# Mutating a minibinder against elongation factor Ts

The target was translation elongation factor Ts from Campylobacterales, possibly a single domain of it.

Target sequence: MAGVTPQLIKELREMTGAGMMDCKNALNETNGDLDKAVQALREAGLGKAAKKAGNVAAEGLISVLVNSDNTKAVLLELNSQTDFVAKNENFVNLTKEITTHALNNGIADAQTLASSEINGEEFQTYLNEKIATIGENLVARKLSLVSGQVV

Starting minibinder: MYFFSKRDVRRFIKKAEEEGEFDDDFVIKTEDDFFDFLVKANAQGKFLKVLKILKQGKPGKTHKKLIKLLQ

The predicted pose of the binder on its target:
Amino acid sequence: MAGVTPQLIKELREMTGAGMMDCKNALNETNGDLDKAVQALREAGLGKAAKKAGNVAAEGLISVLVNSDNTKAVLLELNSQTDFVAKNENFVNLTKEITTHALNNGIADAQTLASSEINGEEFQTYLNEKIATIGENLVARKLSLVSGQVV
Amino acid sequence: MYFFSKRDVRRFIKKAEEEGEFDDDFVIKTEDDFFDFLVKANAQGKFLKVLKILKQGKPGKTHKKLIKLLQ
């Protein structure tokens, strides 16, 4: 498409974290308009996540984060479709980010997590973007907040 | 921060079935029971000790240590 350059694709990728081909497609669809391309990537992420949502996610990680004075901890089960993704650095970092979000905000169950905002986005929108990037269905299946006896 | 893969949890459950049960207060038959196990360990003031054992131990050795701790 005219007006879409490698430099513009790289800029969008740096802004969004999306894959190079997705950034190229979004810019082509929006004739090089970065703001519209960001919106197009969000909409495409919803579509990719919807396609993955029926896939069974029985693998993943259970993470535990204890606060600095050992008075609270969050337990999170974040599921992936495969054990390979569960060991992937991007998935581990995602798990860390969600667990930290829950601890910092006193989130005590998966339902409350689903209704929360993380990084300025509704949680499901945030998770859909990660599903699109990682390429597997991801589910924050269980979350618990424990307190008092964590020492 | 601690991480336990779902695969590692299944190995722990299989070892627990082979080695015998913990106290009646700790039933671990499913992956969901693993979550409840950690929550119950916190209620008994043993949360961090359980986590350290799970992180450091080999499957069979881990189970024996947990039996002793939770008796």

All structures and binding effects described here were computed, and however believable they seem, none was measured.

## A binder loop and the surface around target Ile62

The first mutant carried p.Phe22Ser, and its predicted binding held at about the starting level. Position 22 lay in a binder loop, where neither the large aromatic ring nor the small hydroxyl side chain made lasting contact with the target. That probably explained the indifference, and the mutation was not kept.

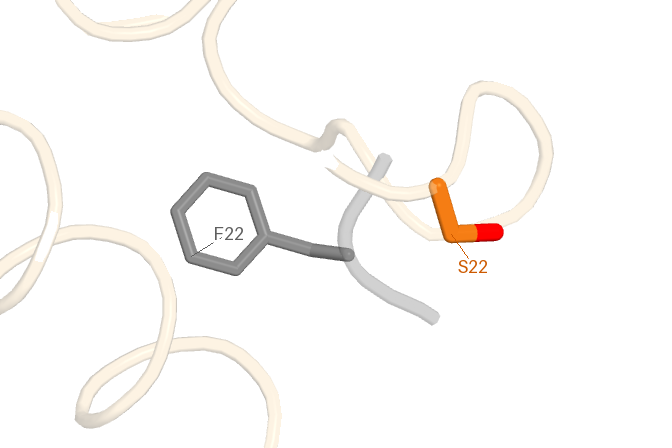
The site of p.Phe22Ser, with the old binder overlaid on the new pose, the old side chain gray and the new one orange; target residues, blue in the close-ups, are too distant to appear here. Only one of the repeated predictions is pictured each time, with dashes for its possible hydrogen bonds; only those that persist from model to model count as bonds in the text.

When p.Glu31Trp was applied to the starting design, predicted binding went down. Glu31, in the binder's second helix, had no stable partner, whereas tryptophan lay against target Ile62 and Glu77 and hydrogen-bonded to the latter. Meanwhile, binder Lys6 lost its close fit against Glu77 and its hydrogen bond to the backbone of target Ala58. The bulky ring may have crowded an existing interaction, and Glu31 stayed.

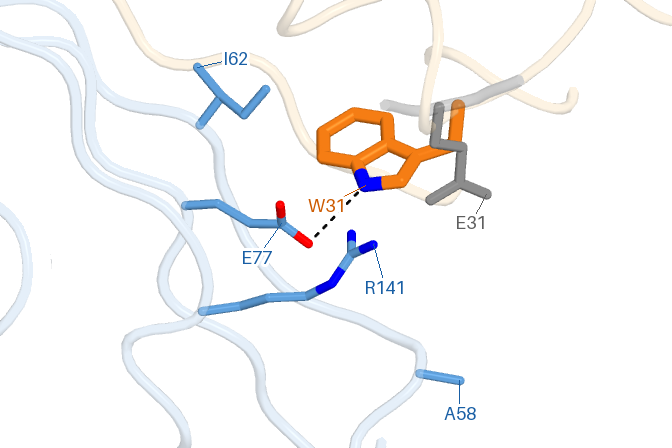
The p.Glu31Trp mutation with target Ala58, Ile62, Glu77 and Arg141.

With the binder carrying p.Val9Ile, its predicted affinity rose. Valine in the first helix had only grazed target Ile62, while isoleucine, longer by one carbon, rested against it. Closing a small gap between hydrophobic side chains was the likely benefit, although contacts made by the binder's third helix also shifted. This mutant became the best design so far.

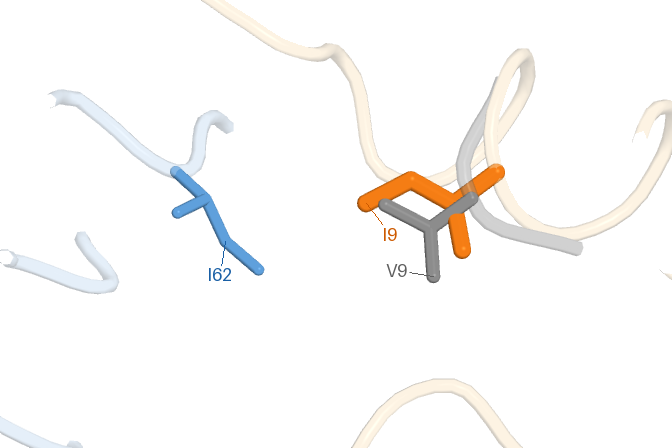
The p.Val9Ile mutation beside target Ile62.

## The binder's first and third helices

The variant combining p.Lys6Glu and p.Arg10Tyr lost a great deal of predicted strength against the best design so far. In the binder's first helix, Lys6 had formed a salt bridge with target Glu77, and Arg10 another with target Glu59. Glu6 kept the backbone hydrogen bond to target Gly60 and gained a hydrogen bond to Asn79, but it placed negative charge beside Glu77. Tyr10 found no steady partner. This acidic patch appeared to favor positive side chains, though the loss could not be divided between the mutations. Both were dropped.

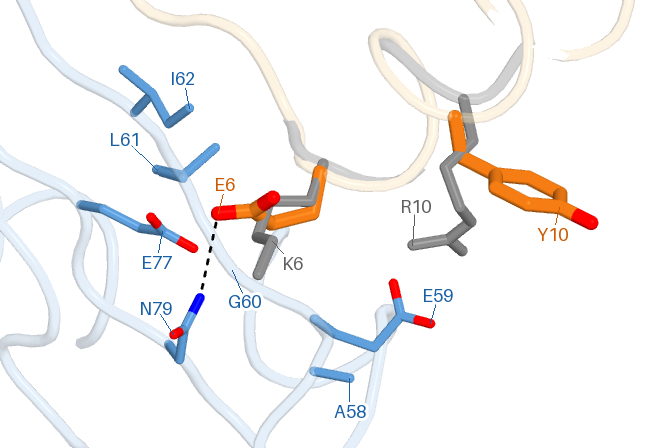
The p.Lys6Glu and p.Arg10Tyr mutations with target Ala58, Glu59, Gly60, Leu61, Ile62, Glu77 and Asn79.

Modelling p.Leu48Ile suggested poorer binding. From the third helix, Leu48 had reached target Val66, Asn70 and Val151. Isoleucine kept Val151 and gained both side-chain contact and a backbone hydrogen bond with Val150, but let go of Val66 and Asn70. The two side chains have the same size, so isoleucine's branch close to the backbone may have fitted less well. Leucine was retained.

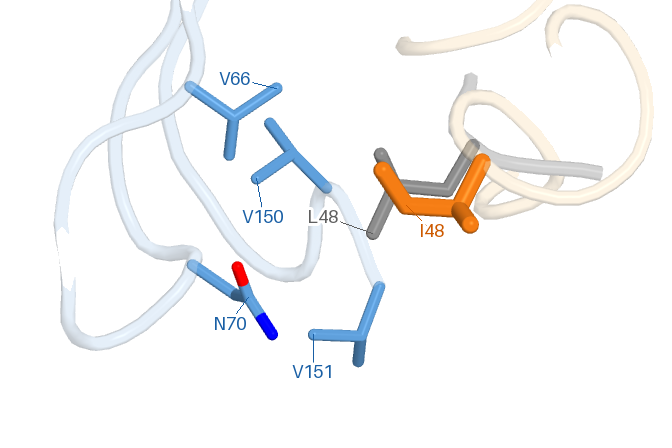
The p.Leu48Ile mutation with target Val66, Asn70, Val150 and Val151.

## The binder's strand and its neighboring helices

Next came p.Ser5Tyr together with p.Thr62Val, and predicted binding improved. Ser5, on the binder's strand, had merely brushed the target. Tyrosine settled against target Leu61, Ala86 and Lys87, where a ring could cover nonpolar surface, including the hydrocarbon stem of the lysine. Binder position 62, in the fourth helix, made no lasting contact before or after. The contacts pointed toward Tyr5, but this mutant alone could not separate the two effects. Both mutations entered the best design so far.

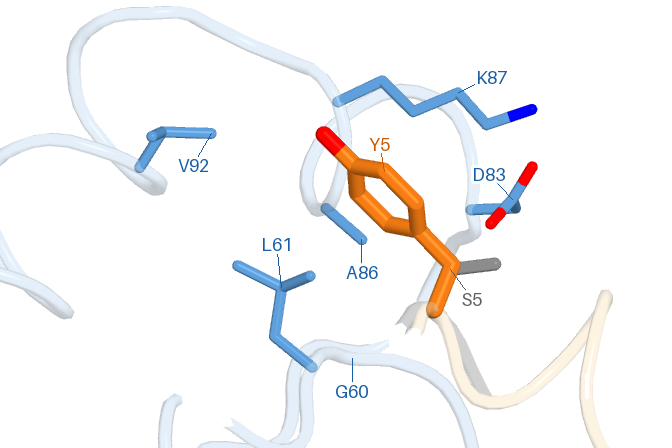
The p.Ser5Tyr mutation with target Gly60, Leu61, Asp83, Ala86, Lys87 and Val92.

Once p.Phe3Tyr was introduced, predicted binding dropped sharply. Phe3, also on the strand, had nestled among target Leu61, Ser63, Val92 and Lys96, and tyrosine touched the same residues. Elsewhere, binder Lys6 lost its hydrogen bond to target Ala58, and contacts from the second helix loosened. The local contacts did not explain so large a loss, but the added hydroxyl may have been costly to bury in a snug, largely nonpolar pocket. Phe3 was kept.

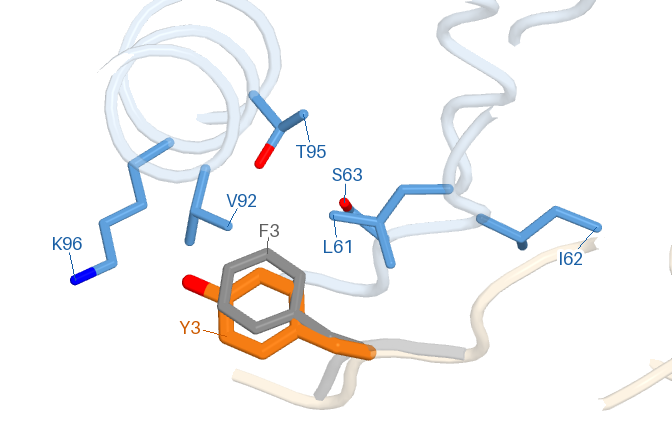
The p.Phe3Tyr mutation with target Leu61, Ile62, Ser63, Val92, Thr95 and Lys96.

When the binder carried both p.Phe34Leu and p.Leu38Val, its predicted affinity fell steeply. In the second helix, position 34 still only skimmed target Ile62, and position 38 still met target Leu75. Farther away, binder Asn42 and Phe47 lost touch with target Val151, and Leu48 with Val66. Shrinking two hydrophobic side chains might have loosened the binder's own core and shifted its helices. Neither mutation could be blamed individually, and neither was adopted.

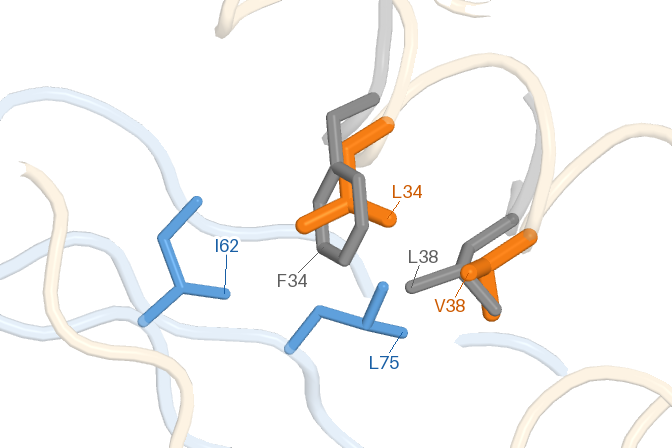
The p.Phe34Leu and p.Leu38Val mutations with target Ile62 and Leu75.

The interaction made by the p.Tyr5Ser variant was predicted to be weaker than that of the best design so far. Serine again hardly reached the target, giving up the ring's contacts with Leu61, Ala86 and Lys87. Because binder Val62 remained in place, this reversion isolated position 5 and showed that the tyrosine contributed in its own right. Tyr5 stayed.

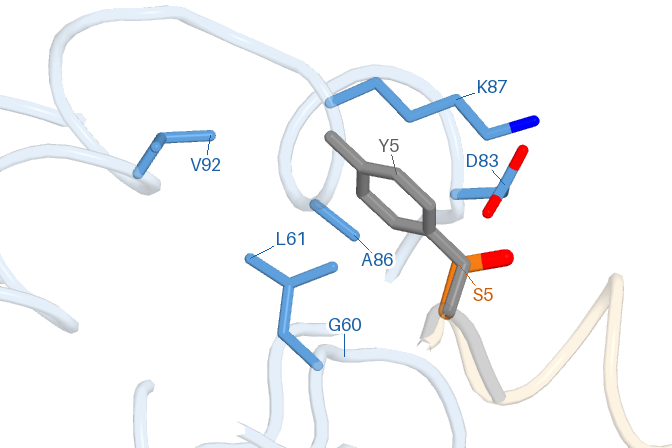
The p.Tyr5Ser mutation with target Gly60, Leu61, Asp83, Ala86, Lys87 and Val92.

Evaluating p.Tyr2Phe pointed to poorer predicted binding. Binder Tyr2 had both hydrogen-bonded to target Val64 through its backbone and leaned against that residue. Phenylalanine preserved the backbone bond but no longer made the close side-chain contact. No hydrogen bond to the target had been seen for the hydroxyl, so its role was unclear; it may have helped position the ring. Tyrosine was retained.

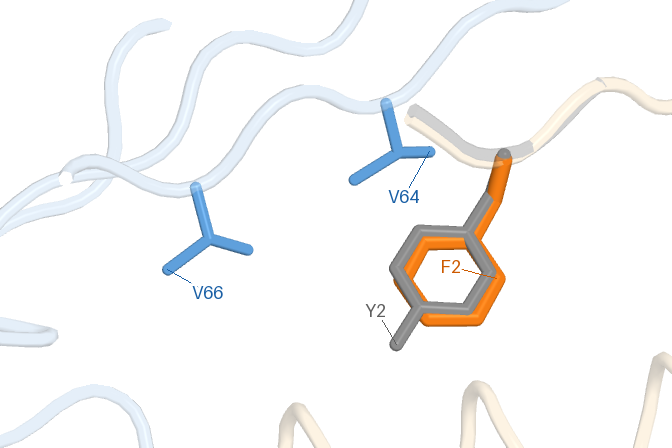
The p.Tyr2Phe mutation with target Val64 and Val66.

For p.Val39Gln, the computed consequence was worse binding. Val39, in the second helix, had sat against target Leu75. Glutamine exchanged that contact for a hydrogen bond to target Ser144, and binder Asn42 lost its contact with Val151. A new hydrogen bond often yields little because both partners must first shed water, and here it apparently did not repay the lost hydrophobic contact. Val39 remained.

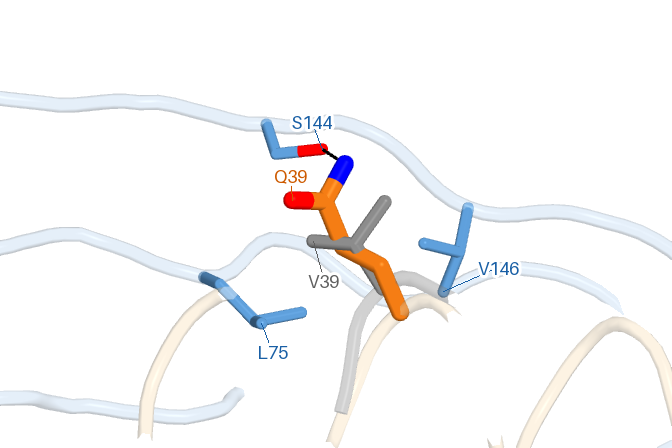
The p.Val39Gln mutation with target Leu75, Ser144 and Val146.

When p.Tyr5Leu was applied, predicted binding declined. Leucine reached the same target residues as tyrosine, namely Leu61, Ala86 and Lys87, although binder Lys6 drew away from Glu59 and Val39 from Leu75. With serine and leucine both falling short, the site seemed to reward a broad aromatic side chain more than hydrophobicity alone. Tyr5 was again kept.

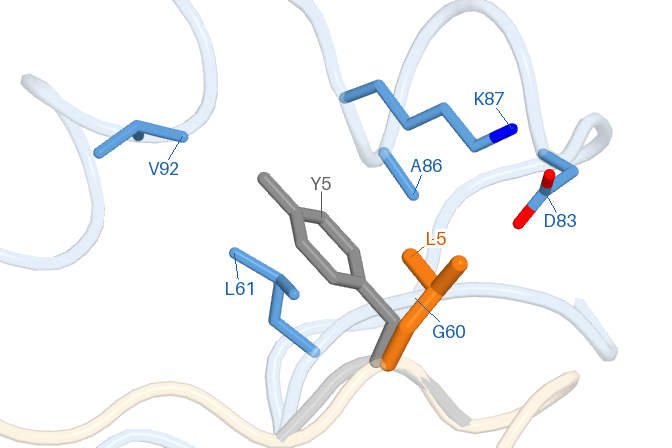
The p.Tyr5Leu mutation with target Gly60, Leu61, Asp83, Ala86, Lys87 and Val92.

With p.Phe3His in the binder, predicted affinity fell by a wide margin. Histidine stayed against target Leu61 and Val92 and hydrogen-bonded to Ser63, but lost the nonpolar contacts that phenylalanine had made with Ser63 and Lys96. Histidine is smaller than phenylalanine and tyrosine is larger, yet both add polarity and both fared badly. The pocket therefore seemed to prefer a wholly nonpolar ring, and Phe3 stayed.

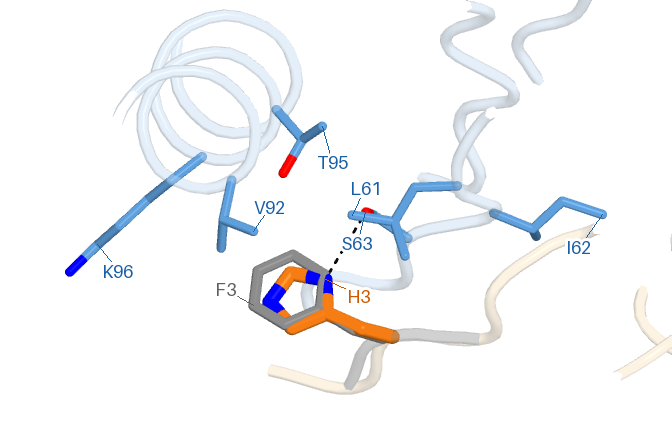
The p.Phe3His mutation with target Leu61, Ile62, Ser63, Val92, Thr95 and Lys96.

The variant pairing p.Tyr2Phe with p.Lys6Arg lost predicted strength against the best design so far. Phe2 again lacked the side-chain contact with target Val64. Arg6 preserved lysine's salt bridge to target Glu77 and its hydrogen bonds to Ala58, Gly60 and Asn79, while adding bonds to the backbone of Ala57 and Glu59. Since p.Tyr2Phe had already been unfavorable alone, arginine's own effect remained uncertain; its richer network simply did not rescue the pair. Neither mutation was carried forward.

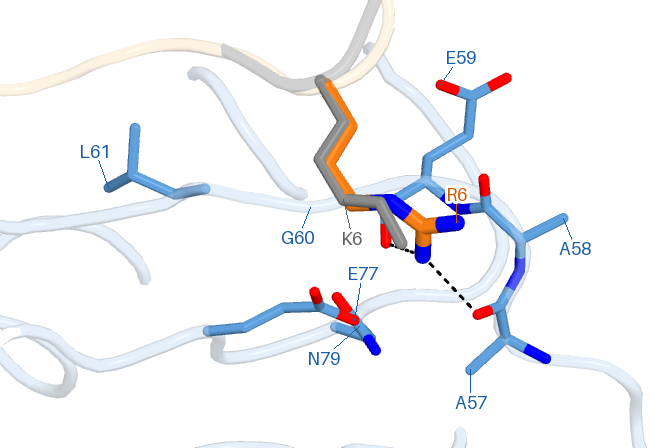
The p.Lys6Arg mutation with target Ala57, Ala58, Glu59, Gly60, Leu61, Glu77 and Asn79.

## The target's sheet and the helix at Asp83

Modelling p.Asn42Leu suggested better binding. Asn42, in the second helix, had touched target Val146 and Val151 and hydrogen-bonded to the backbone of Ser147. Leucine gave up that bond and Val151, and instead lay among target Val64, Ala73, Leu75, Val146 and Val150. It took over Ala73 and Leu75 from binder Phe47, while Phe4 gained contact with Val64. Burying a nonpolar side chain in this hydrophobic patch probably outweighed the lost bond. This mutant became the best design so far.

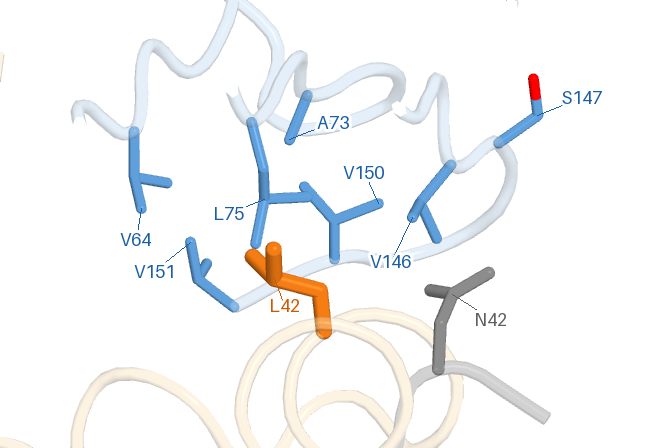
The p.Asn42Leu mutation with target Val64, Ala73, Leu75, Val146, Ser147, Val150 and Val151.

With p.Arg7His, predicted binding held about level. Arg7, in the first helix, had lain against target Asp83 and formed a salt bridge with it. Histidine kept the contact without the bridge, and binder Arg10 gained a hydrogen bond to the backbone of target Ala58. Either the bridge was worth little or the new bond offset its loss. Arg7 was left in place.

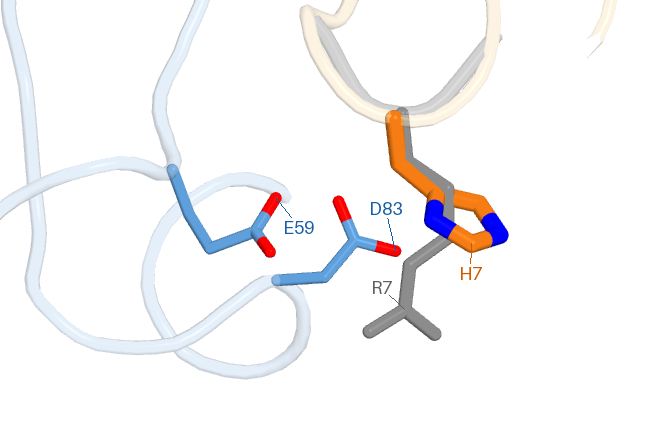
The p.Arg7His mutation with target Glu59 and Asp83.

## The interface as a whole

The best design overall carried p.Ser5Tyr, p.Val9Ile, p.Asn42Leu and p.Thr62Val. It was predicted to bind far better than the starting design, and its interface was modelled with confidence.

Final sequence: MYFFYKRDIRRFIKKAEEEGEFDDDFVIKTEDDFFDFLVKALAQGKFLKVLKILKQGKPGKVHKKLIKLLQ

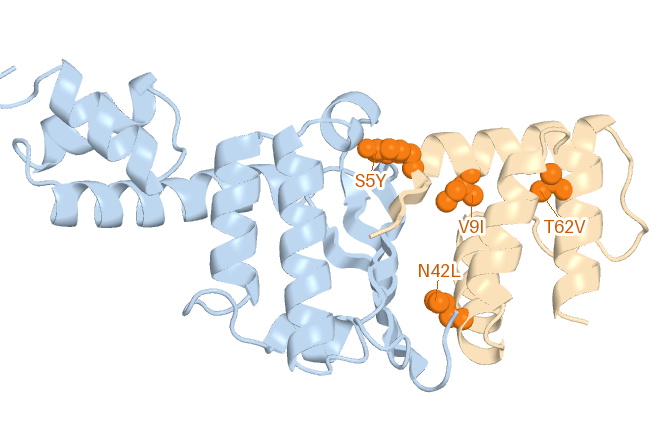
The whole final complex, with the target pale blue, the binder pale orange and the side chains that differ from the start as orange spheres.

The predictions favored a binder whose strand paired with target Ile62 and Val64 through the backbone of positions 4 and 2. Along that strand, they preferred tyrosine at position 2, phenylalanine at position 3 in the pocket by target Leu61 and Val92, and tyrosine at position 5 against Leu61, Ala86 and Lys87.

Across the target's sheet, they favored well-fitted hydrophobic side chains: binder Ile9 against Ile62, Val39 against Leu75, and Leu42 in the patch around Val64, Ala73 and Val146, with Leu48 near Val151. Binder Phe35 also covered much of this sheet, though it was never varied. Positive side chains at positions 6 and 10, taken together, suited target Glu77 and Glu59, whereas positions 7 and 22 tolerated the substitutions tried.

The changes to avoid, by these predictions, were a polar ring at position 3, tryptophan at position 31, shrinking positions 34 and 38 together, and replacing both positive residues at the acidic patch. An added hydrogen bond was no assurance of better predicted binding, especially when it cost a hydrophobic contact.